Designing a minibinder against a DUF2383 domain-containing protein

The target is a DUF2383 domain-containing protein from Clostridium senegalense.

Target sequence: MNTRNNNDFVNELNDFLKGLYMGIDSFDSYIKKAENLDVKHAFLNIQNDYKTQAQWFSNKIQSIGGTPSYSVGIIGKASELFNEFKNEITIHSTQDLLEEVYNACNIGYTMTEKHFNECNSLDKDTINKINSMLIDYKNHLDIIKSLSTGNY

Starting binder: SAREERKRQVIRALKRFLRRLLEELEENGSEEAEEIENVAFMAYEQYLQVVGDEEDEEVERLYEEVIRRAQ

Modelled complex:
Amino acid sequence: MNTRNNNDFVNELNDFLKGLYMGIDSFDSYIKKAENLDVKHAFLNIQNDYKTQAQWFSNKIQSIGGTPSYSVGIIGKASELFNEFKNEITIHSTQDLLEEVYNACNIGYTMTEKHFNECNSLDKDTINKINSMLIDYKNHLDIIKSLSTGNY
Amino acid sequence: SAREERKRQVIRALKRFLRRLLEELEENGSEEAEEIENVAFMAYEQYLQVVGDEEDEEVERLYEEVIRRAQ
């Protein structure tokens, strides 16, 4: 792998890693809001999957001499304003929370798939890892949908 | 009713948010246009979930203006 391809590879890996940090940070809030223990446990398991995936990407980046990102980085003004909007309209029921989390996970899935399709520098084990992540993300959506049929 | 109060809260919050996005478009042009379009769409979808078929005329005008200017 030449130096130009290695830099592109590291940048592509870091884009996945930053997305995972965004998911982990979002789930901190969802876990605190979850009053039902089954819902909270499911959210903890999903967040743990993100943490395991983030560790894999961080280790992969280090193994090829890159510098892994350590946080979501600086968010743009539009995203900051959106967070303020969401906080202002906070949803209080368990059903509303599950709908919010489902939408967020679905956005995470579609953005991960889009980024994956745009990558040009990935090696085989990274491709395999991302495919397993996409399967995990579909399972997360199924879990959240199943929880939405519960009585709360 | 609590449902009507929630609709008013979401409408007020969304109007404020959309006006702030229009200010960003005026100040920064197309620099964040794609992000602005994405977050405007997400906020608009959440608003529709709350108001259903009782759409607010000013929200509709503001949203269309944000989308138009983000192009």

Every structure and binding outcome here is a computed prediction, not a measurement.

1. What do Phe17Leu, Glu32Ala, Gln46Glu and Gln49Phe do to the starting binder? Result: They are predicted to be tolerated, without gain, so the start remains the working design. Glu46 forms a salt bridge with target Lys86 but approaches the like-charged Glu100, and Phe49 meets target Asn103. Possibly offsetting these additions, Leu17 loses target Phe82, and Ala32 gives up hydrogen bonds to the target backbone at Lys77 and Ala78.

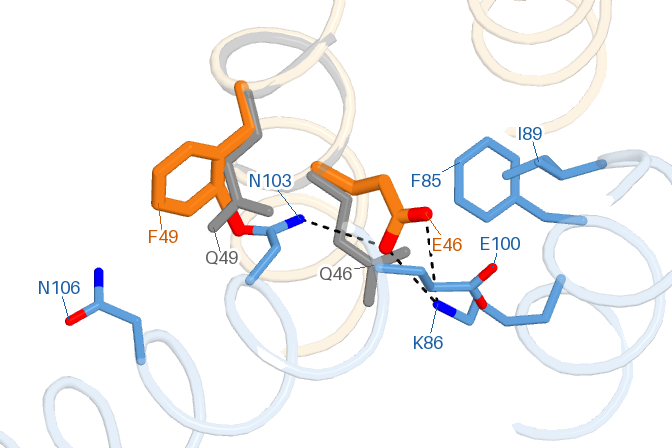
Gln46Glu and Gln49Phe near target Lys86, Glu100 and Asn103, with old side chains gray, new ones orange and target residues blue. Dashes in these pictures mark polar contacts in a single prediction; some don't hold up in repeat predictions, and the text doesn't count them.

2. How do Glu34Arg, Ala43Gly, Glu45Leu and Gln46Glu fare? Result: The variant is predicted to bind better and becomes the working design. Formerly idle positions join the interface: Arg34 pairs with target Asp15, and Leu45 lies against target Ile107 and Thr110. Glu46 again bridges to target Lys86, while Gly43 largely loses target Phe82 and Phe85. Complementary charge and new hydrophobic contact probably outweigh that loss.

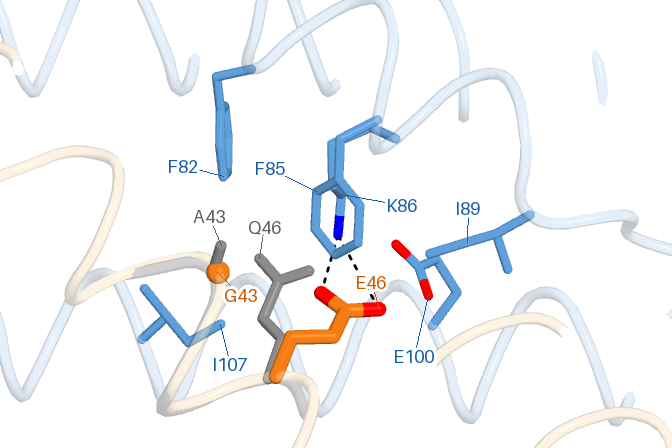
Gln46Glu and Ala43Gly beside target Phe82, Phe85 and Lys86.

3. What follows from Arg20Gln and Asn38Phe? Result: A predicted loss, and neither is kept. Neutral Gln20 still touches target Leu81 but forfeits the salt bridge to Glu84. Phe38 finds no stable partner, whereas asparagine touched target Met111 and hydrogen-bonded to Lys114. Either missing polar interaction could matter.

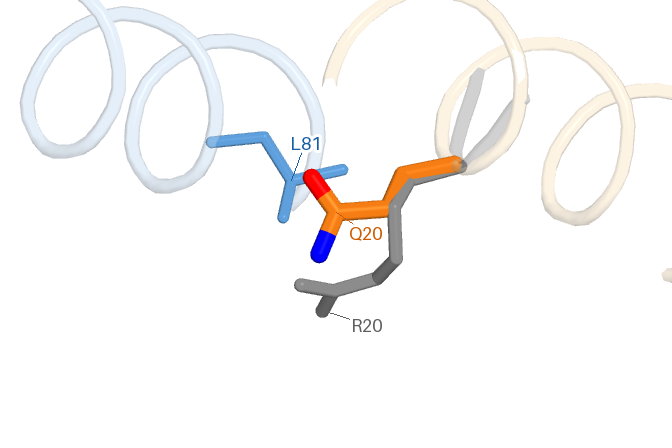
Arg20Gln beside target Leu81.

4. What about Leu14Ala with Leu45Tyr? Result: The pair ranks far lower and is dropped. Ala14 still meets target Phe85, though alanine offers the ring less hydrophobic surface. Tyr45 keeps target Ile107 but trades Thr110 for a hydrogen bond to Asn106. Poorer packing at either position is a plausible cause.

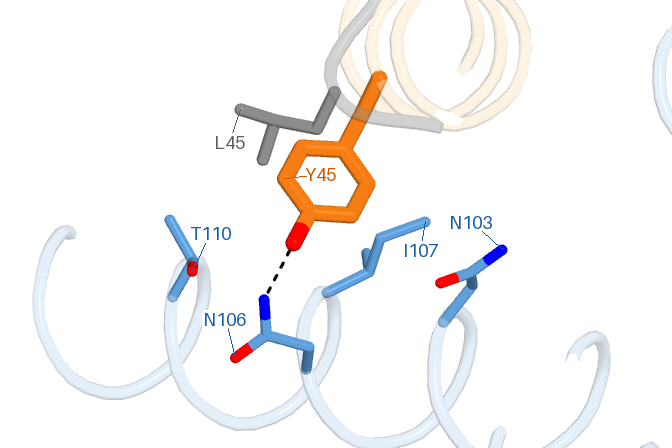
Leu45Tyr near target Asn106, Ile107 and Thr110.

5. How does the binder respond to Ala13Lys and Phe41Asn? Result: It is predicted to bind worse, so the working design stands. Lys13 extends to target Ile89, but small, polar Asn41 loses the contacts that phenylalanine made with target Met111 and Lys114. The binder also shifts, suggesting that the ring helps seat it or that lysine needs extra room.

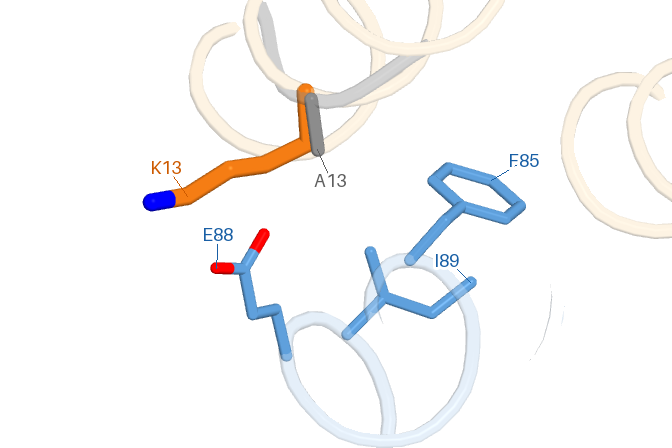
Ala13Lys beside target Phe85, Glu88 and Ile89.

6. Where do Ala13Glu, Leu14Phe, Arg20Met and Arg34Glu leave the design? Result: It ranks lower and is set aside. Glu13 brings negative charge near target Glu88, which loses its salt bridge to binder Arg16. Met20 and Glu34 surrender bridges to target Glu84 and Asp15, respectively, while Phe14 retains target Phe85. Poorer charge matching is a likely explanation.

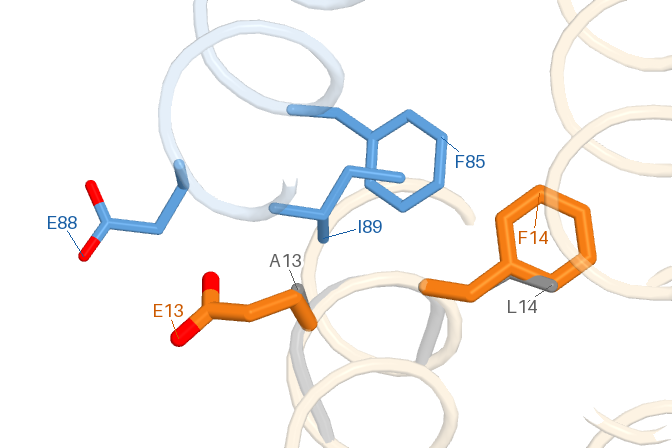
Ala13Glu and Leu14Phe near target Phe85, Glu88 and Ile89.

7. What happens with Leu14Gly, Glu32Leu, Glu35Asn and Val39Phe? Result: The set is predicted to be very damaging and is discarded. Gly14 scarcely reaches target Phe85. Leu32 and Asn35 lose the glutamates' hydrogen bonds to the target stretch from Lys77 to Ser79. Bulky Phe39 adds contact with target Ser79, apparently without compensating.

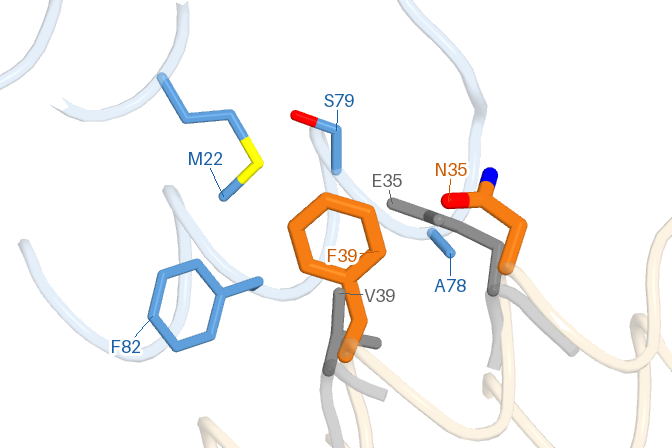
Val39Phe and Glu35Asn near target Ala78, Ser79 and Phe82.

8. Do Phe41Met and Met42Trp change the ranking? Result: It stays about level, and the working design is retained. Met41 preserves contact with target Met111 and Lys114, suggesting that a flexible hydrophobic chain can replace the ring. Trp42 keeps target Phe82, Ile107 and Met111 and adds Met22 and Gly108, yet the wider footprint brings no net predicted benefit.

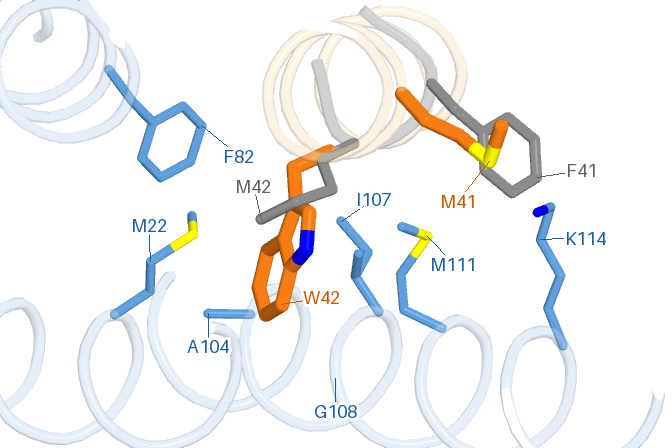
Met42Trp and Phe41Met among target Met22, Phe82, Ile107, Met111 and Lys114.

9. What comes of Gln9Glu with Phe17Leu? Result: A predicted gain, and both enter the working design. Glu9 keeps the hydrogen bond to the backbone of target Thr90 and adds one to its hydroxyl, for which a carboxylate is a good acceptor. Leu17 retains target Leu81, Phe85 and, unlike in round 1, Phe82. The added bond may help, but neither substitution is tested alone.

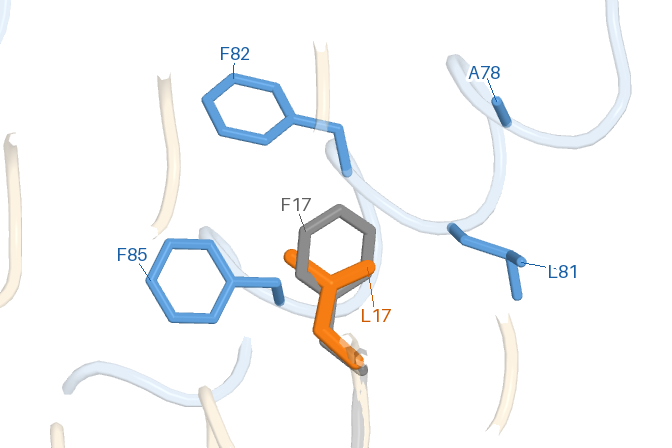
Phe17Leu beside target Leu81, Phe82 and Phe85.

10. How do Arg6Phe, Arg34Asp, Glu35Asp and Leu45Arg perform? Result: The variant is predicted to bind far worse and is abandoned. Phe6 loses salt bridges to target Glu99 and Glu100, as Asp34 does to target Asp15. Shorter Asp35 no longer hydrogen-bonds to target Ser79, and charged Arg45 leaves target Ile107 and Thr110. The binder moves, plausibly because separate anchors go at once.

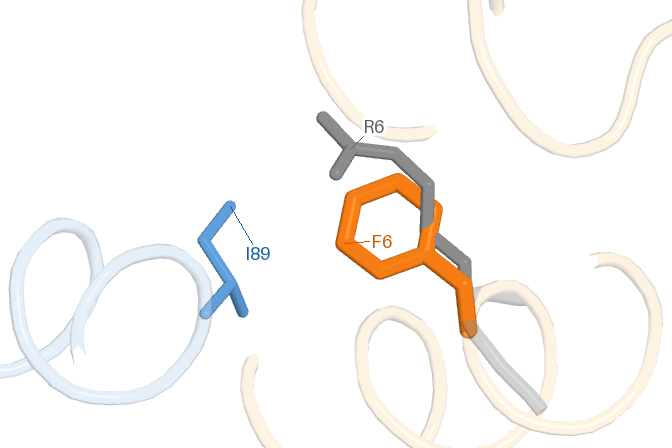
Arg6Phe near target Ile89.

11. What is the effect of Arg16Lys and Asn38Asp? Result: The pair is predicted to be advantageous and is carried forward. Lys16 preserves the salt bridge to target Glu88. Asp38 stays against target Met111, now forming a salt bridge with Lys114 and a hydrogen bond with His115. An acid seems to suit this patch, although Lys16 may also contribute.

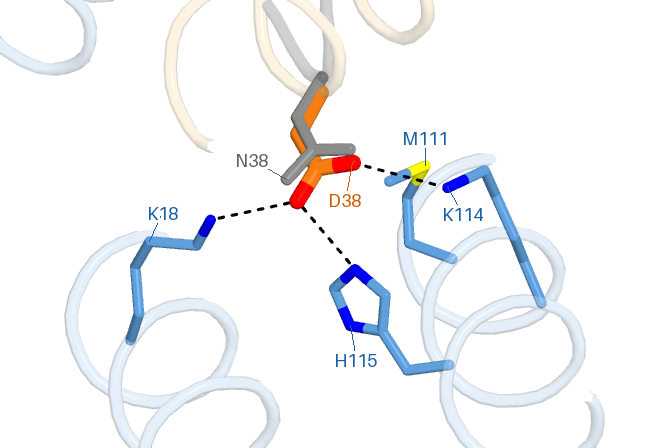
Asn38Asp near target Met111, Lys114 and His115.

12. How do Leu17Ile and Glu24Asp compare with the working design? Result: The variant ranks lower, and neither substitution stays. Asp24 gains a salt bridge to target Lys77, but Ile17 loses target Leu81 and Phe82, keeping only Phe85. Branching next to the backbone may fit this hydrophobic surface less well than leucine or phenylalanine does.

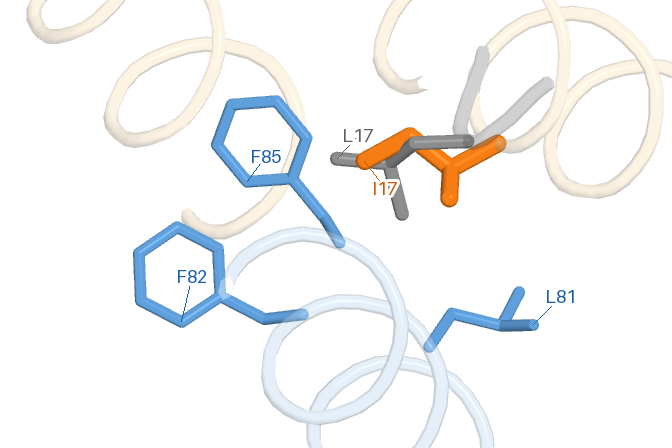
Leu17Ile beside target Leu81, Phe82 and Phe85.

13. What do Arg20Lys, Glu35Pro, Val39Ala and Val50Ile bring? Result: A large predicted loss, so none is adopted. Pro35 loses the hydrogen bonds to target Ser79 and may distort the binder's second helix, while Ala39 no longer reaches target Phe82. The others look milder: Lys20 keeps arginine's partners, and Val50 only grazed target Asn103.

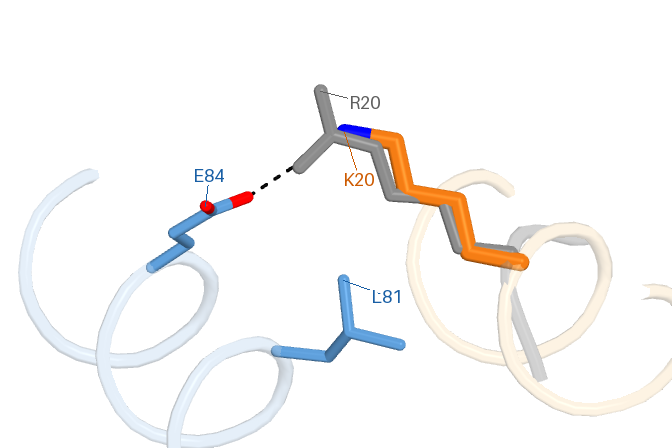
Arg20Lys beside target Leu81 and Glu84.

14. And Arg3Ile with Val39Thr? Result: This design ranks far lower and is dropped. Ile3 cannot maintain the salt bridge to target Glu99. Thr39 keeps valine's contacts with target Ala78 and Phe82, but a hydroxyl may be costly in such nonpolar surroundings. The contacts alone do not explain so large a decline.

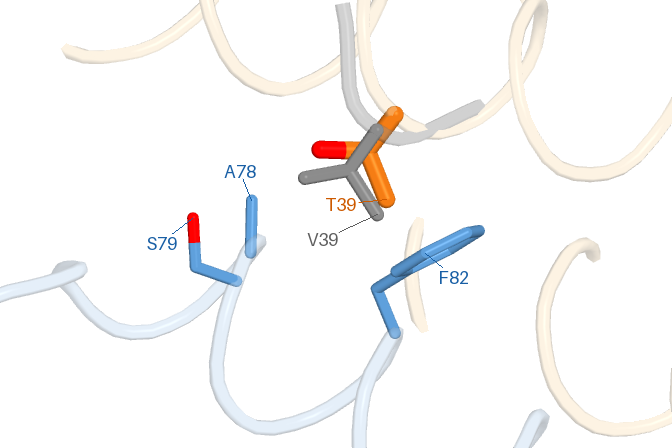
Val39Thr near target Ala78, Ser79 and Phe82.

15. What if Ala13Tyr accompanies Val39Arg? Result: Binding is predicted to be far worse, and both are rejected. Beforehand, Ala13 sits against target Phe85 and Glu88, and Val39 against target Ala78 and Phe82. Larger residues might crowd these sites, but the variant cannot be placed reliably, so its contacts are unknown.

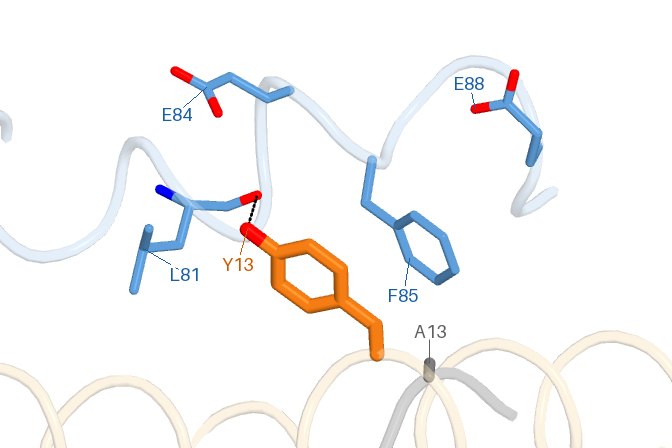
Ala13Tyr with target Leu81, Glu84, Phe85 and Glu88.

16. How do Glu9Phe, Leu17Phe, Val39Thr and Gly43Phe turn out? Result: Together they are predicted to be highly damaging, and the working design stands. Phe9 loses the hydrogen bonds to target Thr90. In a shifted complex, Phe43 meets target Ser79 and Phe82, Phe17 leaves its hydrophobic partners, and Thr39 moves to target Ile75. Since Phe17 fitted earlier designs, bulk at binder position 43 may be what displaces it.

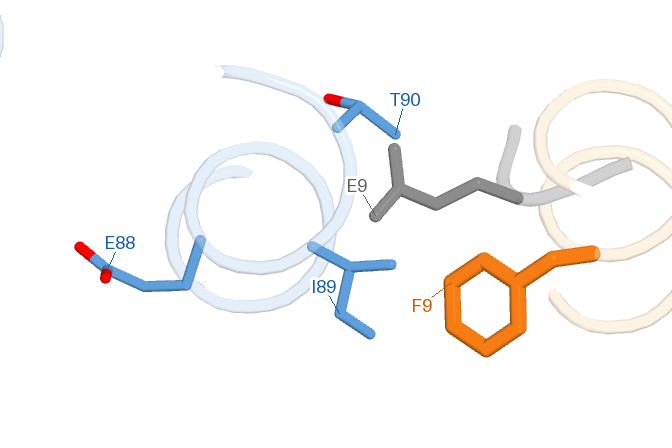
Glu9Phe near target Glu88, Ile89 and Thr90.

The best design comes from round 11 and ranks far higher than the start, with a confidently predicted interface. It carries Gln9Glu, Arg16Lys, Phe17Leu, Glu34Arg, Asn38Asp, Ala43Gly, Glu45Leu and Gln46Glu.

Final binder: SAREERKREVIRALKKLLRRLLEELEENGSEEAREIEDVAFMGYLEYLQVVGDEEDEEVERLYEEVIRRAQ

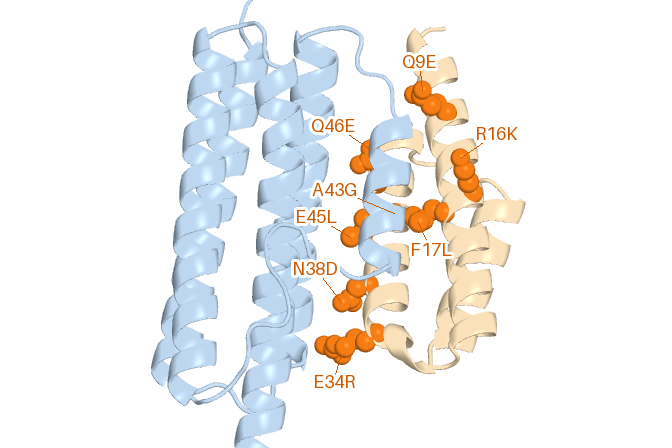
The final complex, with the target pale blue, the binder pale orange and side chains that differ from the start as orange spheres.

The predictions favor a hydrophobic center, with binder Ala13, Leu14, Leu17 and Val39 covering target Ala78, Leu81, Phe82 and Phe85. Alongside it, they favor phenylalanine or methionine at binder position 41, methionine or tryptophan at 42 and leucine at 45, facing the target's Ile107 and Met111 patch.

Around this center, they favor complementary charges: binder Arg3 and Arg6 near target Glu99, lysine or arginine at 16 for target Glu88, Arg20 for target Glu84, Arg34 for target Asp15, and Asp38 for target Lys114. Binder Glu9 and Glu35 supply hydrogen bonds to target Thr90 and Ser79, respectively.

Predicted losses accompany removing these polar partners, enlarging binder Ala13, replacing Leu14 or Val39, and placing isoleucine at 17 or phenylalanine at 43. Because every round combines substitutions, each single-position preference remains an inference.